The target is a BRO-N domain-containing protein from Campylobacter helveticus, possibly just one domain of it. Its binding site includes a helix bearing Lys44 and Leu48, a loop with Pro54 and Ile55, a strand running from Asn57 to Asp62, and neighbouring strands and loops.

Target sequence: MNKELIFQREGQEIRIIKDESGEPLFCLRDICDSLKMENPANIKNAILKEFELPILNICSFDTGYGIKEFTMITEPQLYFILMRSDKPKARDFRQWVIN

The binder is a nanobody of 121 residues, with binding loops CDR1, CDR2 and CDR3. Numbering is sequential along each chain.

Starting design: QVQLVESGGGLVQAGGSLRLSCAASGFTVSNANKYWYRQAPGKEREWVAAIDLEDGAMRYADSVKGRFTISRDNAKNTVYLQMNSLKPEDTAVYYCNVVLPYYILPPRNYWGQGTQVTVSA

Here is the predicted structure of the unmutated complex.
Amino acid sequence: MNKELIFQREGQEIRIIKDESGEPLFCLRDICDSLKMENPANIKNAILKEFELPILNICSFDTGYGIKEFTMITEPQLYFILMRSDKPKARDFRQWVIN
Amino acid sequence: QVQLVESGGGLVQAGGSLRLSCAASGFTVSNANKYWYRQAPGKEREWVAAIDLEDGAMRYADSVKGRFTISRDNAKNTVYLQMNSLKPEDTAVYYCNVVLPYYILPPRNYWGQGTQVTVSA
């Protein structure tokens, strides 16, 4: 059961689905855009290295220009990114995820 | 009906090469994350190489970097593993694995039956 949820805060949209256990998966590109991270590829590689994974989860979304594949990260992977960021929006997003 | 059929395993001397193939039917490999795993006797299965569906990046376990190459031929619906400079420690059963992305349904995870690779000293 994969239902797209959108977190909206200050004009930022983050696509979220639930995995088979009901835990959230977050669209990495949306997170990076929201936090104004300049190197999404470096962020992905940091996660892969930290969690010792060859590939992260993938979700297909209908973008209006066709179905595209997006890397999805788990809550622990998201916290890994947020704990390393000094961006103001990371603080707000950490609070939302906790709730 | 989805099926993965592996071939190309065998016995080879250290320093030699083998090319493994994984022919898929019932889905297109272009729509999936593609992996090779291996399992030596008495050890847990470990990933060896992967192709990321999102960006096409090809990644390798440290133990095989520079020696193994993963590739695919979408027209033949086939995934490959070129294994060069083989070592006795590469001896294992090699498995093809494909994982479809999340969409309306949960990911579909498919495994081949495995093909034995034995590298003699």

All structures and outcomes here are computed predictions, untested by experiment. Each trial makes substitutions in the binder and is compared with the baseline, the best design so far.

What happens when CDR2 changes Ile51 to Met and Asp52 to Phe? Ile51 only grazes the target's Ile55, while Asp52 rests against it and forms a salt bridge with the target's Lys44. Predicted affinity decreases sharply, and no reliable bound structure emerges. Phenylalanine cannot pair with lysine's positive charge, a likely cost, though Met51 may contribute too.

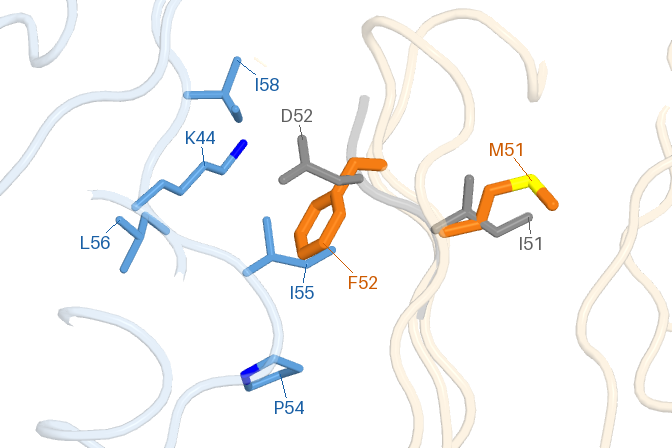
Ile51 to Met and Asp52 to Phe, overlaid on the baseline pose near the target's Lys44 and Ile55, with old side chains gray, new ones orange and target residues blue. Dashes in these pictures mark polar contacts in a single prediction; some don't hold up in repeat predictions, and the text doesn't count them.

How does CDR3 respond to Tyr102 to Leu with Pro106 to Asp? Tyr102 lies against target residues including Ile17, Asp19 and Leu25, hydrogen-bonds to Glu20, and pairs its backbone with Ile58 and Ser60. Pro106 touches Glu20. Predicted binding is weaker, and the binder's placement becomes uncertain. Leucine lacks tyrosine's hydroxyl, and aspartate may repel Glu20; either could matter.

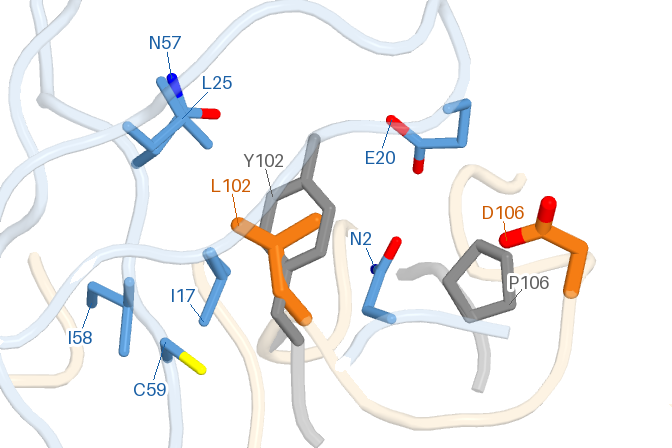
Tyr102 to Leu and Pro106 to Asp, with the target's Ile17, Glu20 and Leu25.

What about Arg59 to Tyr in CDR2 and Tyr103 to Leu in CDR3? Arg59 contacts the target's Leu48 and hydrogen-bonds to the Pro54 backbone, but sits near the similarly charged Lys44. Tyr103 leans on the target's Ser60 and Ile67. The result is a large decrease in predicted affinity, with no dependable pose. Any relief of repulsion seems outweighed, perhaps by losing arginine's hydrogen bond or the ring at 103.

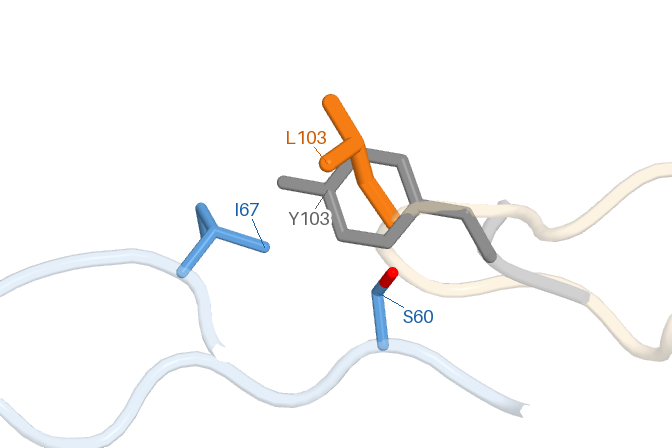
Tyr103 to Leu beside the target's Ser60 and Ile67.

Suppose CDR2 takes Leu53 to Arg and Arg59 to Gln? Leu53 nestles against the target's Ile58 and Glu69, and Arg59 has the contacts just described. Predicted binding is much weaker, and the complex cannot be modelled with confidence. A charged group may sit poorly against Ile58, or the shorter glutamine may miss the Pro54 backbone.

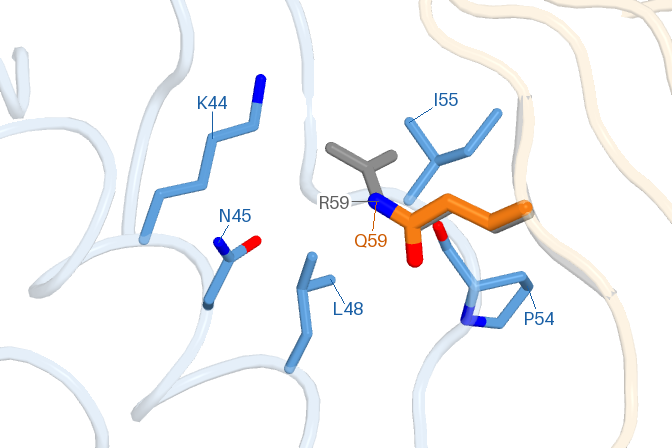
Arg59 to Gln, overlaid on the baseline pose near the target's Lys44, Leu48 and Pro54.

What follows from Asp52 to Val and Asp55 to Asn? Both of these CDR2 aspartates form salt bridges with the target's Lys44, and Asp52 also touches Ile55. Predicted affinity decreases steeply, leaving no trustworthy pose. The replacements are similar in size to aspartate but neutral, which points to lost charge pairing.

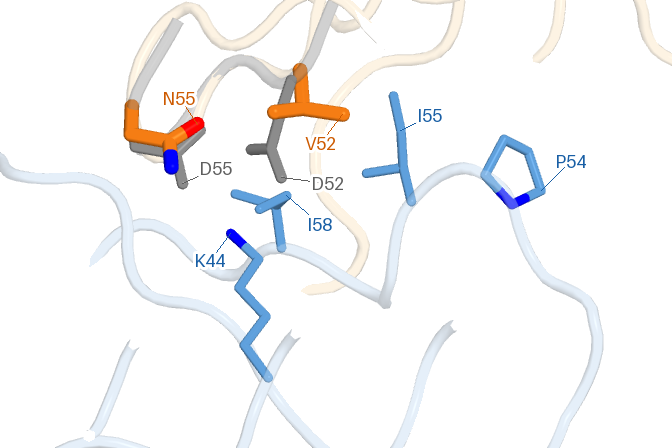
Asp52 to Val and Asp55 to Asn, overlaid on the baseline pose near the target's Lys44 and Ile55.

Next, what do Glu54 to His in CDR2 and Pro101 to Leu in CDR3 do? Glu54 bridges to the target's Lys44, contacts Phe70 and hydrogen-bonds to Thr71, while Pro101 sits on Ile58. Predicted binding is far weaker, with no clear docking position. Histidine gives up the negative charge, and leucine removes proline's restraint on the backbone; both are plausible causes.

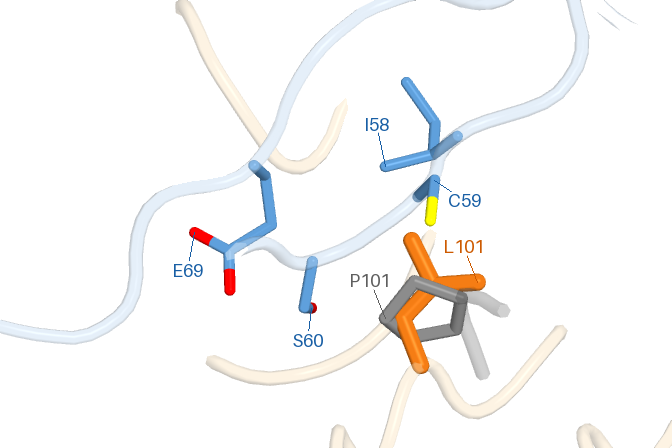
Pro101 to Leu, overlaid on the baseline pose near the target's Ile58, Ser60 and Glu69.

What comes of Tyr35 to Trp in CDR1 and Ile104 to Trp in CDR3? Tyr35 rests on the target's Pro54 and Ile55, and Ile104 only brushes Met1 and Asn2. Predicted affinity increases, and both substitutions enter the baseline. Trp35 keeps the same partners. Trp104 lies against the target's Ile6, Arg15, Ile17 and Phe61 and forms a backbone hydrogen bond with Ser60. The binder's Tyr103 gains contact with Phe61 and Asp62, while Tyr102 leaves Ile17 and Asp19. The broad ring at 104 probably helps by covering a largely hydrophobic patch, although neither tryptophan is tried alone.

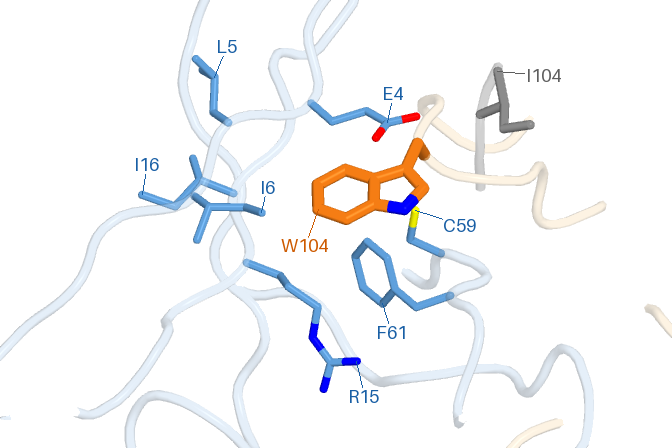
Ile104 to Trp near the target's Ile6, Arg15 and Phe61, with the old binder overlaid on the new pose.

What does Asp52 to Leu do by itself? The aspartate still pairs with the target's Lys44 and touches Ile55. Predicted binding is much weaker, and no credible pose remains. Here the effect belongs to position 52 alone: a hydrophobic side chain apparently cannot replace the salt bridge, even beside an isoleucine.

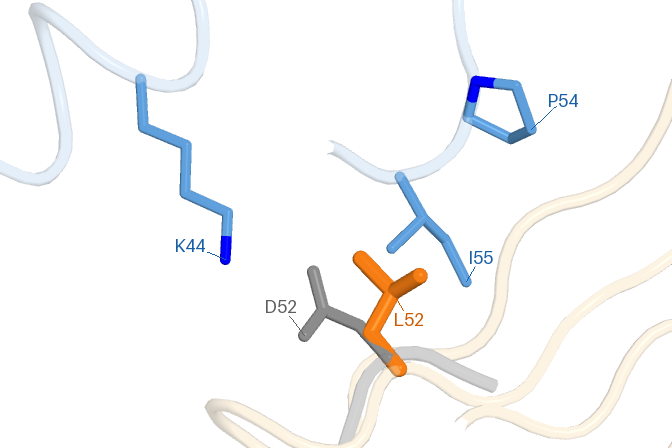
Asp52 to Leu, overlaid on the baseline pose near the target's Lys44, Pro54 and Ile55.

How do Asp55 to Tyr in CDR2 and Pro107 to Tyr in CDR3 fare? Asp55 pairs with the target's Lys44, whereas Pro107 skims Asn57 and Ile58. A large decrease in predicted affinity follows, and the binding mode is unresolved. Losing an acid at Lys44 may explain it, as may a bulky ring in place of proline.

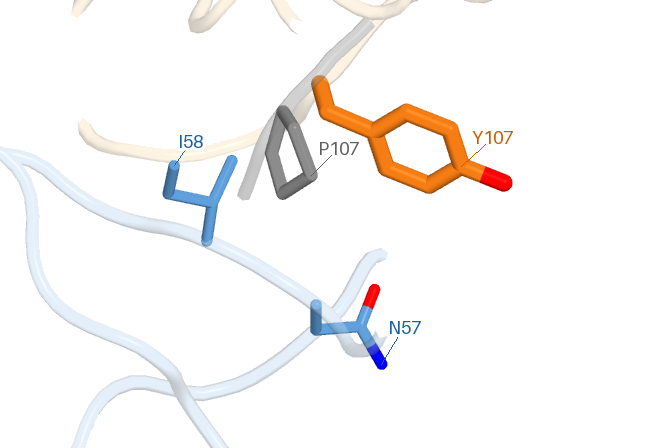
Pro107 to Tyr, overlaid on the baseline pose near the target's Asn57 and Ile58.

What is the effect of Asn33 to Ser in CDR1 with Leu53 to Ile in CDR2? Asn33 contacts the target's Ile55, and Leu53 its Ile58 and Glu69. Predicted affinity is essentially unchanged, so the baseline stays. Ser33 only grazes Ile55 and Ile58, while Ile53 keeps leucine's partners. Position 53 seems to accept another hydrophobic side chain of the same size.

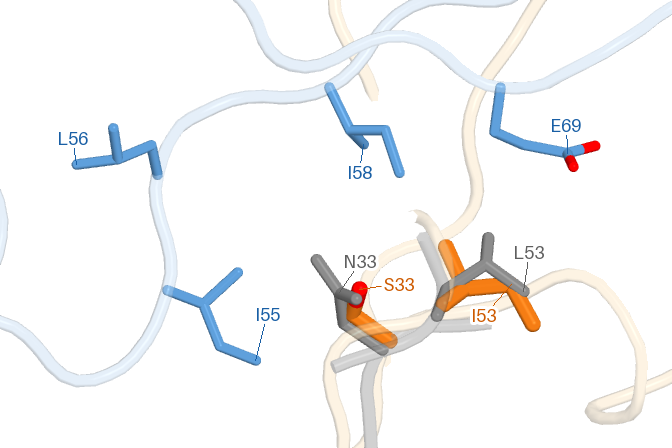
Asn33 to Ser and Leu53 to Ile, with the target's Ile55, Ile58 and Glu69.

And Leu53 to Phe together with Pro101 to Gly? Both old residues touch the target's Ile58 and Glu69, and Pro101 also meets Cys59. Predicted binding is far weaker, without a convincing pose. Phenylalanine may be too large for this spot, and glycine both removes packing surface and makes CDR3 more flexible.

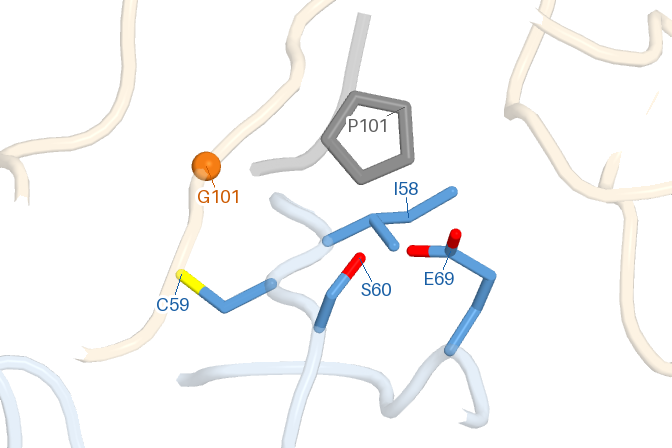
Pro101 to Gly beside the target's Ile58, Cys59 and Glu69.

Where do Glu54 to Gln and Pro107 to Met lead? Glu54 forms a salt bridge with the target's Lys44 and hydrogen-bonds to Thr71, and Pro107 lightly touches Asn57 and Ile58. Predicted affinity decreases greatly, and the binder finds no reliable position. Glutamine retains glutamate's shape and can still hydrogen-bond, so the missing charge is a suspect, alongside the lost proline.

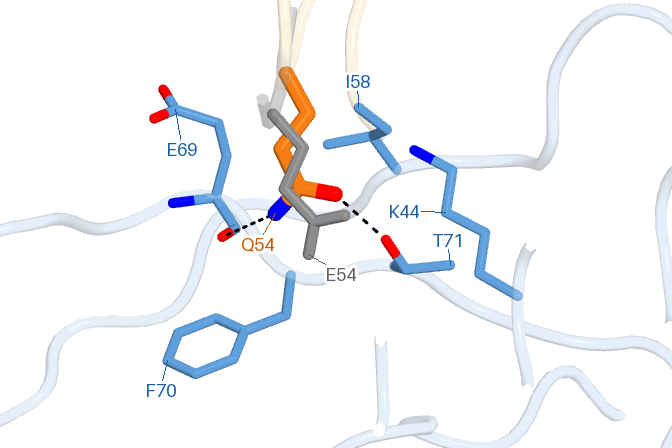
Glu54 to Gln, with the target's Lys44, Phe70 and Thr71.

What happens with Val99 to Gln, near the start of CDR3? The valine has no lasting contact with the target. Predicted binding is stronger, and Gln99 joins the baseline. It hydrogen-bonds to the target's Asn57 and the backbone of Ile58, while the binder's Asn33 gains a hydrogen bond to the Leu56 backbone. The longer, polar side chain seems to reach partners that valine cannot.

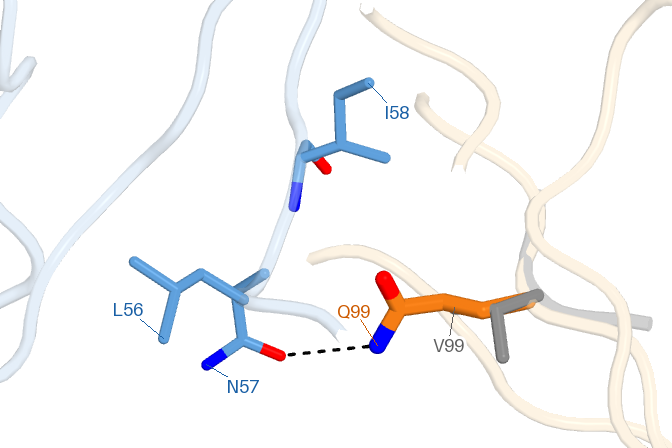
Val99 to Gln beside the target's Leu56, Asn57 and Ile58.

What about Tyr103 to Asn alone? The tyrosine now lies against the target's Phe61, Asp62 and Ile67 and hydrogen-bonds to Asp62. Predicted affinity decreases. Asn103 hydrogen-bonds to Ser60 and Asp62 and still touches Ile67, but the Phe61 contact disappears, as does the backbone pairing between the binder's Tyr102 and Ser60. Polar contacts apparently do not make up for the aromatic ring.

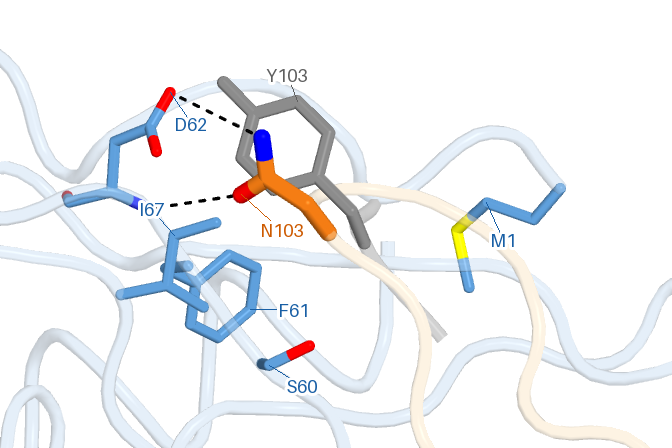
Tyr103 to Asn, with the target's Ser60, Phe61, Asp62 and Ile67.

How does the design respond to Asp52 to Thr and Pro107 to Ala? Asp52 retains its contacts with the target's Lys44 and Ile55, and Pro107 now rests on Asn57 and Ile58. Predicted binding is much weaker, with no well-defined complex. Threonine is polar but uncharged, like none of the acid it replaces able to pair ionically with Lys44. That loss may suffice, though alanine could add to it.

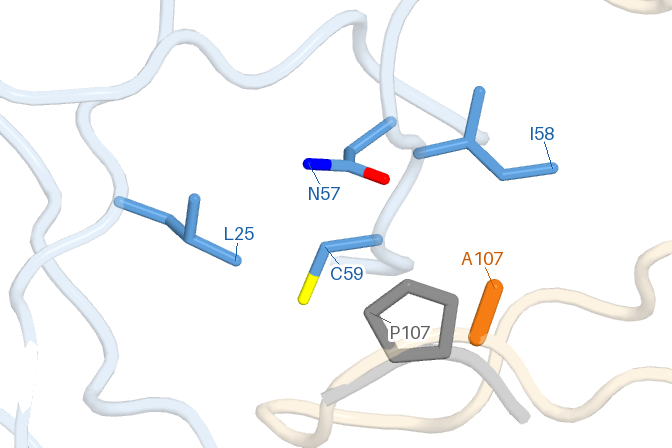
Pro107 to Ala near the target's Leu25, Asn57 and Ile58.

What if Pro101 to Asp accompanies Tyr103 to Asn? Pro101 touches the target's Ile58, Cys59 and Glu69, and Tyr103 its Phe61, Asp62 and Ile67. The decrease in predicted affinity is large. Asp101 hydrogen-bonds to Ser60 but leaves Glu69, Asn103 lacks the Phe61 contact, and Tyr102 again loses its backbone pairing. Since Asn103 alone costs less, Asp101 probably adds a penalty, perhaps by loosening the loop or placing an acid near Glu69.

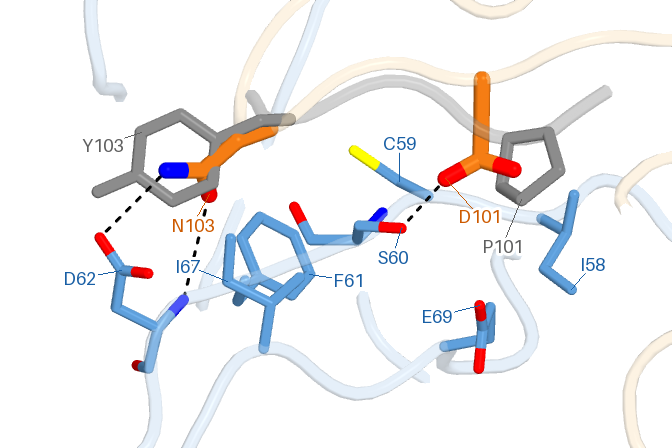
Pro101 to Asp and Tyr103 to Asn, with the target's Ile58, Ser60, Phe61 and Glu69.

What results from Tyr102 to Arg and Asn109 to Ser, both in CDR3? Tyr102 now holds the target only through a backbone hydrogen bond with Ser60, and Asn109 makes no persistent contact. Predicted affinity increases, and both substitutions pass into the baseline. Arg102 keeps the backbone bond, Ser109 stays clear of the target, and the hydrogen bonds from Gln99 and Asn33 are lost. These contacts do not explain the gain. Arginine might be attracted to the target's nearby Glu20, but no salt bridge appears.

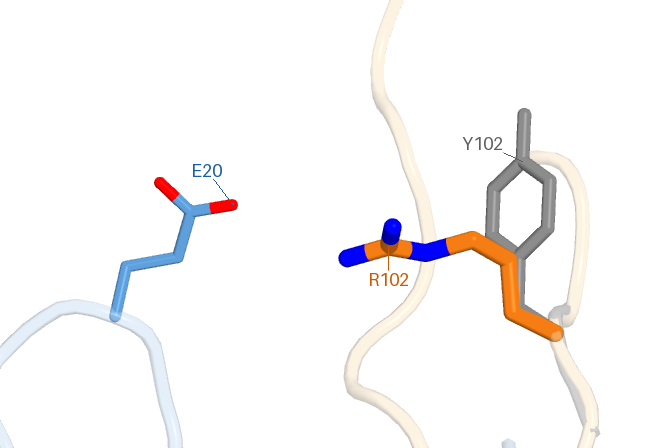
Tyr102 to Arg near the target's Glu20.

What does Ile51 to Thr do in CDR2? The isoleucine makes only glancing contact with the target's Ile55. Predicted binding is about the same, and the baseline is kept. Threonine touches Ile55 just as lightly, suggesting that this side chain contributes little to the interface.

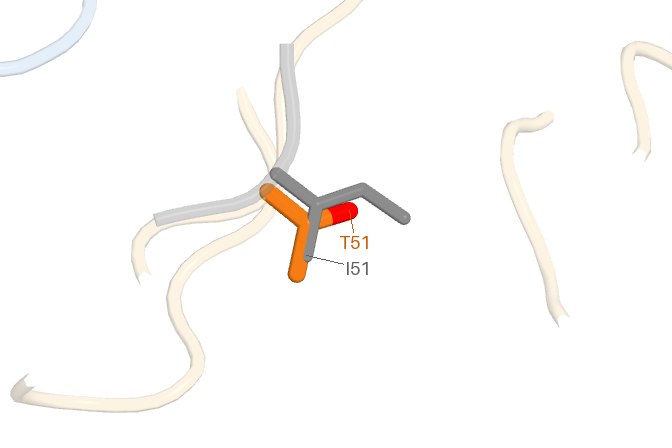
Ile51 to Thr, with no target residue close enough to be drawn.

The best design overall carries Tyr35 to Trp, Val99 to Gln, Tyr102 to Arg, Ile104 to Trp and Asn109 to Ser. Its predicted binding is far stronger than the starting design's, and its interface is modelled with confidence.

Final design: QVQLVESGGGLVQAGGSLRLSCAASGFTVSNANKWWYRQAPGKEREWVAAIDLEDGAMRYADSVKGRFTISRDNAKNTVYLQMNSLKPEDTAVYYCNVQLPRYWLPPRSYWGQGTQVTVSA

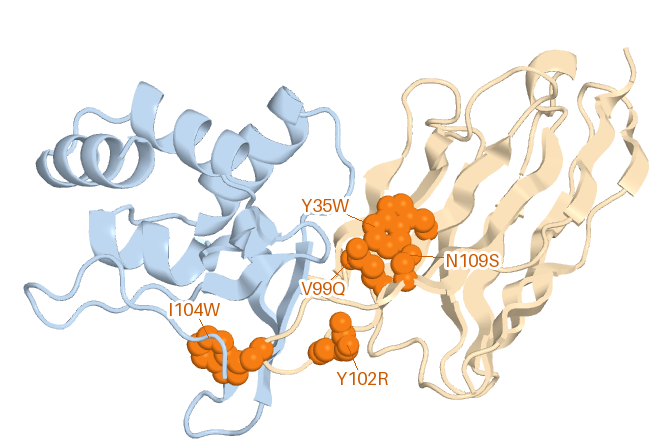
The final complex, with the target pale blue, the binder pale orange and side chains that differ from the start as orange spheres.

For this target, the predictions favor acids at binder positions 52, 54 and 55, gathered around the target's Lys44. The evidence is firmest for Asp52, the only one replaced alone. They also favor hydrophobic cover for the target's Pro54, Ile55 and Ile58, from Trp35, the framework's Trp47, Ala50 and a leucine or isoleucine at 53. Arg59 seems worth keeping for its contacts with Leu48 and Pro54, despite its charge.

In CDR3, the favored arrangement pairs the backbone at 102 and 104 with the target's Ser60 and sets aromatic rings at 103 and 104 against Phe61. Glutamine is preferred to valine at 99, although its hydrogen bonds do not persist. Position 102 accepts arginine, and 51 tolerates threonine. The predictions argue against neutralizing the CDR2 acids or trading the ring at 103 for a small polar group. More tentatively, since these were only tried in pairs, they discourage a bulky or charged residue at 53 and replacement of the prolines at 101, 106 and 107.